Q: What is the target?

A: It is a RelE family protein, the toxin component of a toxin-antitoxin system, though the sequence may cover just one domain.

Q: Here is the target sequence: MDTPYVIEIEPEVRLWLMNLPYNDFLVVEHVAELLRARPTTLGEPYSRHLGDGVRELRFSLGRRGGATRIPYWLAPGRRIVLLTVFRKTRRRETAEVARAKRAKVLCQTEHPPAHDVYTRTADEEKEKR

And here is the starting design, a 76-residue minibinder: MEELLKKIEKYEKKAEKLIEKSKGNEDAEDRFTQFLLKLMVLEKLLKKSNGDKEKIKKIENEYNEVKYQTDELEKQ

What does the site look like?

A: At one end is a positively charged cluster of target Arg48, Arg58, Arg69 and Lys88. At the other, a target helix presents Leu26, Val27 and His30. Target loops contribute Glu44, Pro45, Tyr46 and the stretch from Gly62 to Gly65. The binder meets this surface mainly with its second helix. All structures and binding changes here are computed by a model rather than measured.

Q: Would K44T in the binder help or hurt the interaction with the target?

A: It is predicted to hurt badly. Binder Lys44 only grazes target His30, yet with threonine the model cannot place the binder reliably. That faint contact does not explain so large a loss, though threonine's poor fit in helices may contribute.

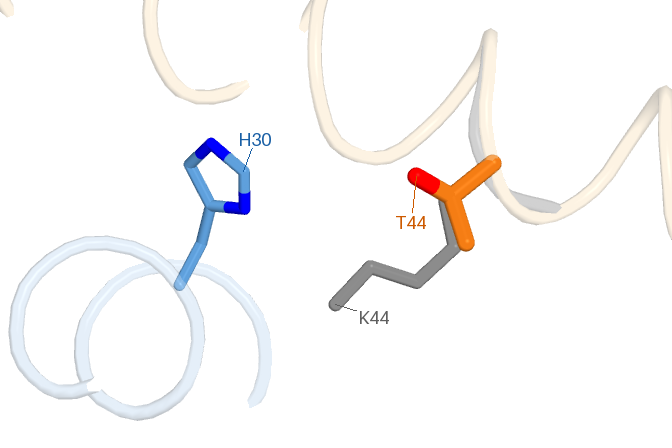
K44T laid onto the earlier pose, with the old side chain gray, the new one orange and target His30 blue. Throughout, dashed lines are the polar contacts of just the one model drawn; only those that persist from model to model count as bonds in the text.

Q: Does E26H hurt binding?

A: Yes, predicted binding falls sharply. Binder Glu26 forms salt bridges with target Arg48, Arg58, Arg69 and Lys88. The variant has no trustworthy pose, probably because a mostly neutral histidine cannot balance that concentrated positive charge.

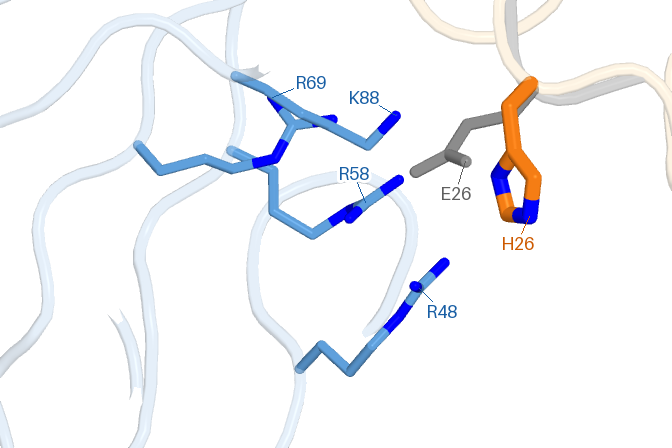
E26H laid onto the earlier pose, with target Arg48, Arg58, Arg69 and Lys88.

Q: Does L45M make the binder stick better?

A: No, it makes predicted binding worse. Binder Leu45 sits at the edge of the interface, just brushing target Leu26, and methionine does the same. The contacts leave this decline unexplained.

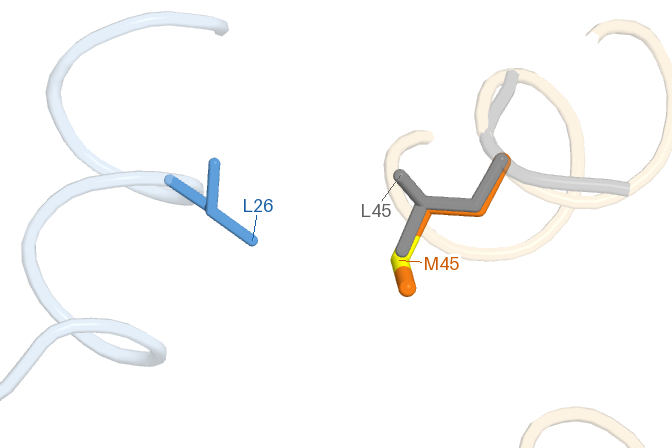
L45M beside target Leu26.

Q: Would M40R help or hurt?

A: The model says it hurts a great deal. Binder Met40 rests against target His30, and with arginine no dependable complex emerges. A long, positively charged side chain may be hard to accommodate beside that ring.

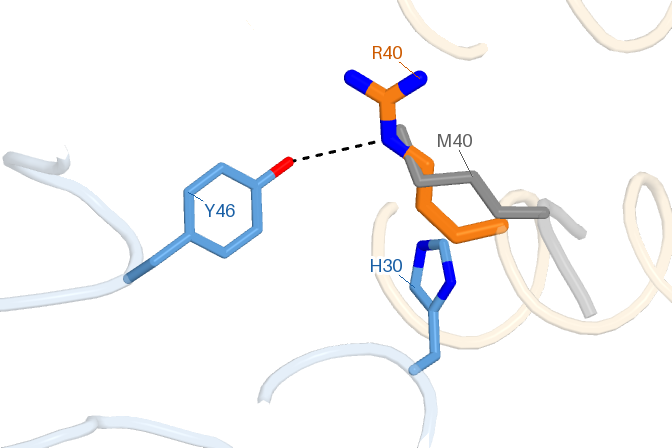
M40R with target His30 and Tyr46.

Q: Does L37V hurt the interaction?

A: Yes, it weakens modelled binding. Binder Leu37, midway along the second helix, lies against target Val27 and Tyr46. Valine keeps Val27 and meets target His30 and Val31, but loses Tyr46. The shorter side chain seems unable to span this hydrophobic patch.

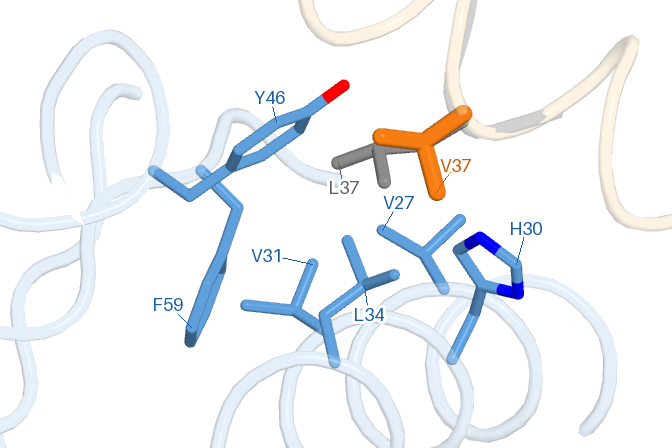
L37V among target Val27, His30, Val31 and Tyr46.

Q: Does R31N give the binder a better hold?

A: No, the predicted hold is far worse. Binder Arg31 hydrogen bonds to the backbone of target Arg63 and leans on Gly65. Asparagine leaves the binder's placement uncertain, perhaps because it is too short to reach that loop.

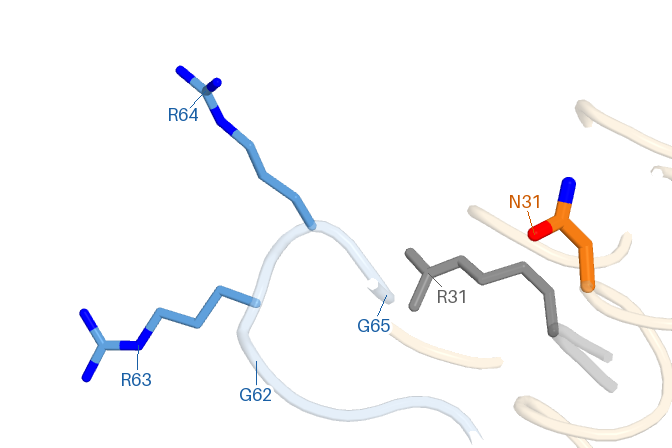
R31N beside the target loop from Gly62 to Gly65.

Q: Would E26Y help or hurt the interaction?

A: It is expected to hurt severely. Tyrosine removes the charge behind binder Glu26's salt bridges to the target's basic cluster, and no reliable pose results. Together with the histidine variant, this suggests that a polar ring cannot stand in for a carboxylate here.

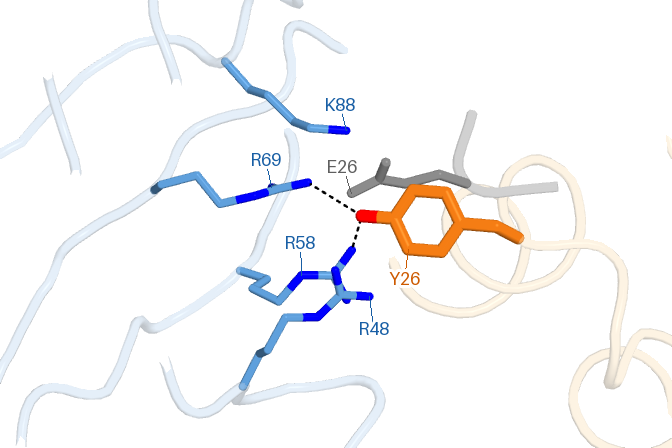
E26Y with target Arg48, Arg58, Arg69 and Lys88.

Q: Does L37W hurt binding?

A: Yes, the computed loss is large. Binder Leu37 fits against target Val27 and Tyr46, whereas tryptophan yields no convincing arrangement. Its double ring is probably too bulky, so being hydrophobic does not appear to be enough.

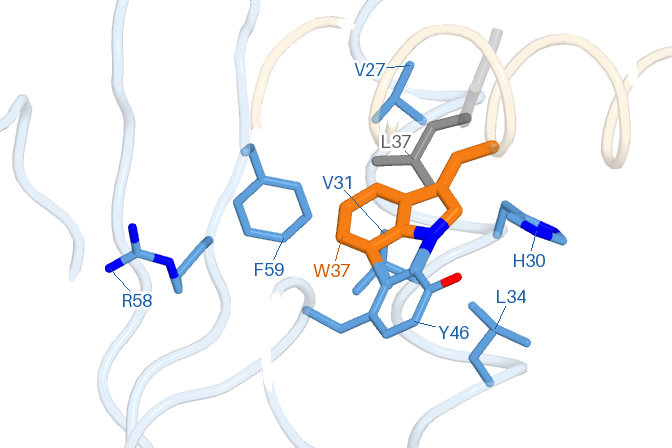
L37W among target Val27, Val31, Tyr46 and Phe59.

Q: Does K44L make the binder stick better to the target?

A: No, predicted binding is much worse, and the pose becomes uncertain. Leucine suits helices, so helix preference alone cannot explain both substitutions at this position. Binder Lys44's charge or polar tip may matter more than its light touch on target His30 suggests.

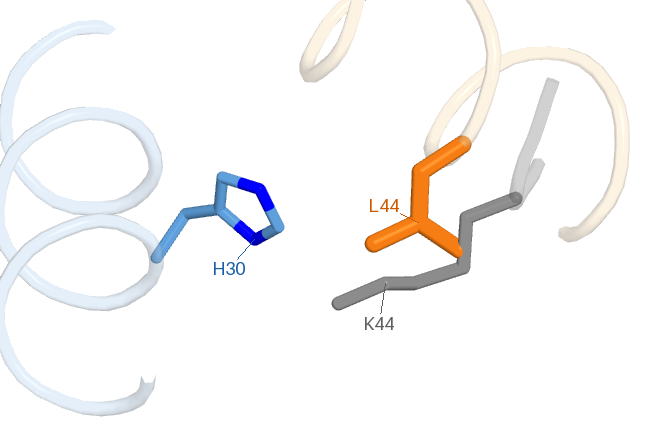
K44L beside target His30.

Q: Would V41Y help or hurt?

A: It hurts considerably in the prediction. Binder Val41 nestles against target Leu26 and His30, and the tyrosine variant cannot be placed with confidence. A large ring may hold the facing helices apart. The starting design remains the best design so far.

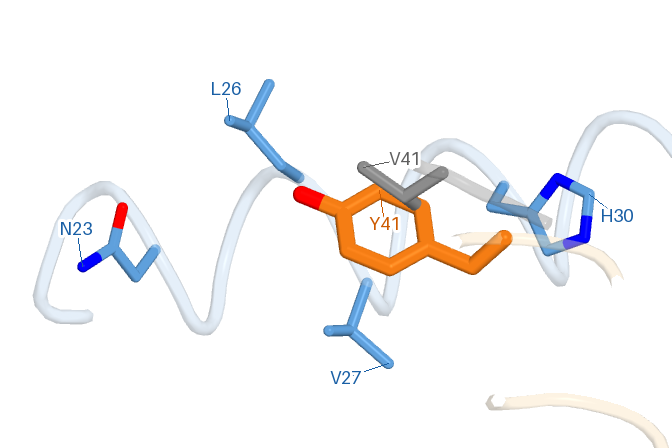
V41Y with target Asn23, Leu26, Val27 and His30.

Q: Does E29Y hurt binding?

A: No, it is predicted to help. Binder Glu29 sits close to target Glu44, bringing negative charges together. Tyrosine instead hydrogen bonds to Glu44 and lies against target Pro45. Trading repulsion for these contacts plausibly explains the gain, even though binder Glu26 loses its salt bridge to target Arg69 in this model. The variant becomes the best design so far, and E29Y is carried forward.

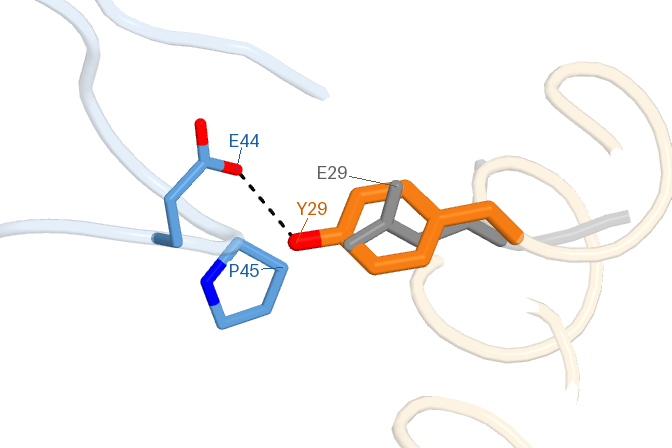
E29Y with target Glu44 and Pro45.

Q: On top of E29Y, does L37M make the binder stick better?

A: No, modelled binding is far worse. In the best design so far, binder Leu37 contacts target Val27, Val31 and Tyr46. Methionine meets target Val27 and Ser60, and the binder shifts. New contacts appear, from binder Gln34, Met40 and Lys48 to target Gly65, Tyr46 and Tyr22 respectively. However, binder Asp30 loses its salt bridge to target Arg69, while binder Arg31 and Thr33 part from target Gly65 and Tyr46. Leucine's branched shape may help seat the whole helix.

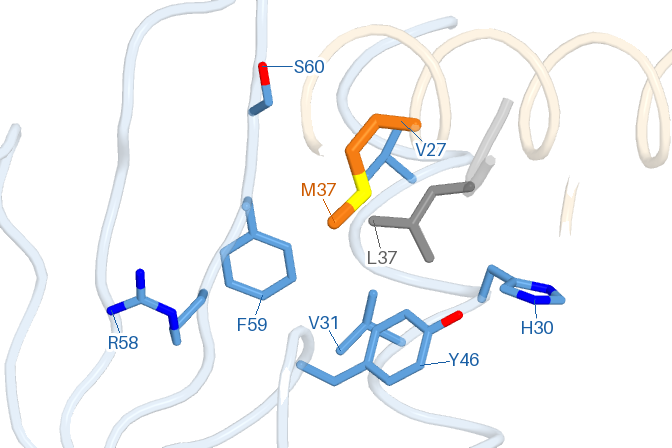
L37M among target Val27, Val31, Tyr46 and Ser60.

Q: Would M40L help or hurt the interaction?

A: It is predicted to hurt greatly. Binder Met40 lies against target His30, and even this conservative substitution leaves no credible pose. Leucine branches and is less flexible than methionine, which may make it an awkward fit there.

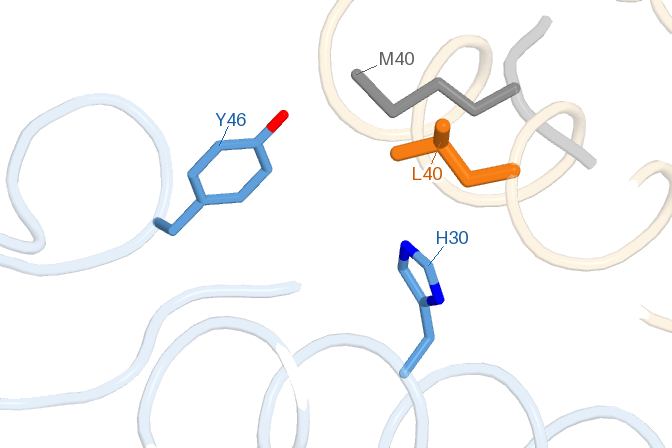
M40L with target His30 and Tyr46.

Q: Does L45V hurt binding?

A: No, predicted binding is essentially unchanged. Valine, like binder Leu45, only skims target Leu26. This peripheral position seems to tolerate a smaller branched residue, although methionine fares worse. With no gain, the best design so far keeps leucine.

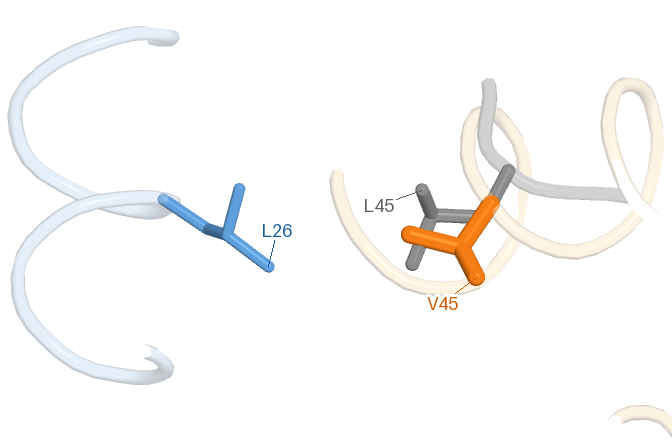
L45V beside target Leu26.

Q: Does D30H improve the binder's grip?

A: No, the computed grip is much weaker. Binder Asp30 forms salt bridges with target Arg58 and Arg69, and with histidine the model settles on no clear pose. As at binder position 26, the likely cause is the loss of negative charge facing the arginines.

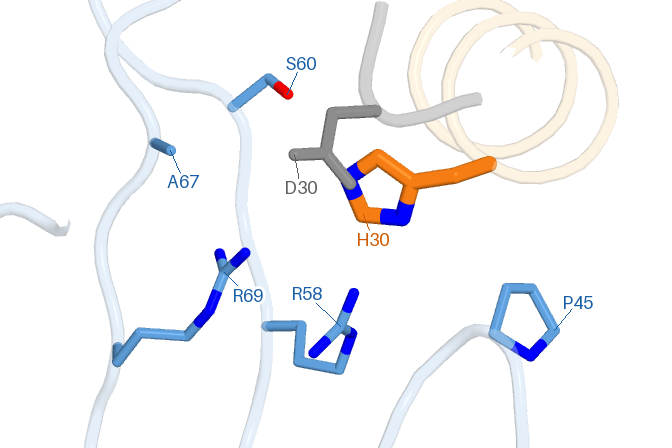
D30H with target Pro45, Arg58, Ser60 and Arg69.

Q: Would M40W help or hurt?

A: It hurts heavily, according to the model. Replacing binder Met40 with tryptophan might offer stacking against target His30, but no reliable complex is predicted. The broad, rigid ring probably needs more room than the slender methionine occupies.

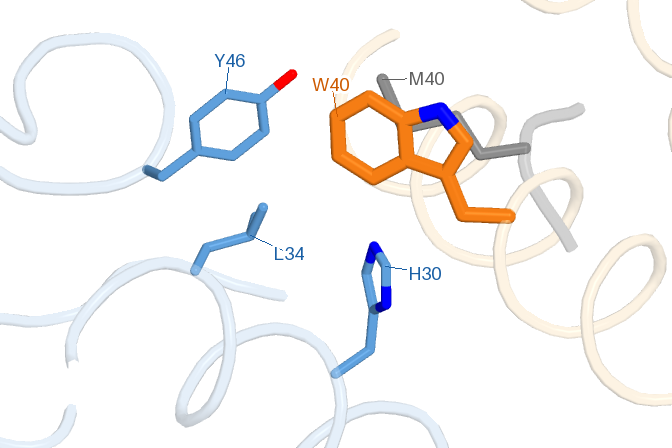
M40W with target His30, Leu34 and Tyr46.

Q: Does M40Q hurt binding?

A: No, it improves predicted binding. Binder Gln40 keeps methionine's contact with target His30 and adds hydrogen bonds to His30 and Tyr46. Binder Lys44 also gains a hydrogen bond to target His30, while binder Thr33 loses contact with target Tyr46. Glutamine has roughly methionine's reach but ends in a neutral amide, which seems to suit the polar groups on both rings. The substitution is kept, making this the best design so far.

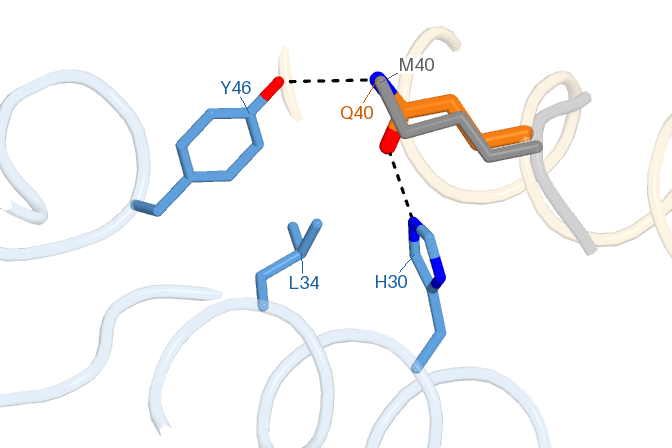
M40Q with target His30, Leu34 and Tyr46.

Q: Which design comes out best overall?

A: E29Y+M40Q, which is predicted to bind far better than the starting design and has a confidently modelled interface. Its sequence is: MEELLKKIEKYEKKAEKLIEKSKGNEDAYDRFTQFLLKLQVLEKLLKKSNGDKEKIKKIENEYNEVKYQTDELEKQ

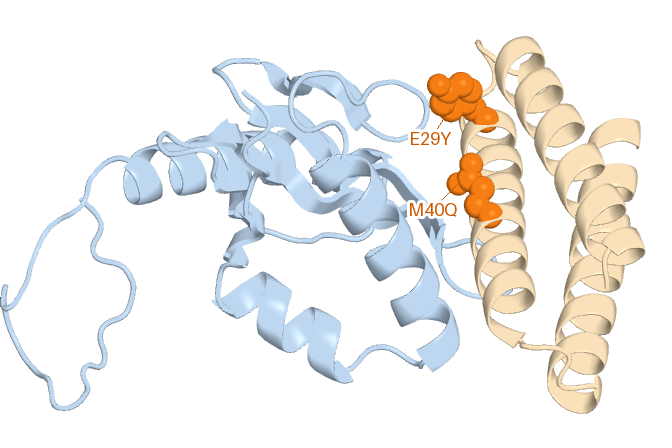
The whole final complex, with the target pale blue, the binder pale orange and the E29Y+M40Q side chains as orange spheres.

Q: So what does this target want from a binder?

A: The predictions favor a helix that matches the target's charges locally. Binder Glu26 and Asp30 supply acids for the basic cluster: in the final model both pair with target Arg58 and Arg69, and Glu26 also reaches Arg48. Binder position 29 faces target Glu44 and Pro45, where tyrosine does better than another acid.

In the middle, they favor binder Leu37, which finally rests on target Val27, Val31, Tyr46 and Phe59, and a compact Val41 against target Leu26 and His30. Binder position 40 does best with glutamine, hydrogen bonding to target His30 and Tyr46. They also favor keeping the long, basic binder Arg31 by target Gly65, and binder Lys44, which ends up hydrogen bonded to target His30 and salt bridged to Glu33. Binder Ile19, Thr33 and Gln34 make contacts too, but no variant tests them.

The predictions argue against replacing the acids at binder positions 26 and 30 with rings, shortening the basic residues at 31 and 44, or putting bulky aromatics at 37, 40 and 41. Even swapping leucine and methionine is costly at 37 and 40, so shape appears to matter alongside chemistry.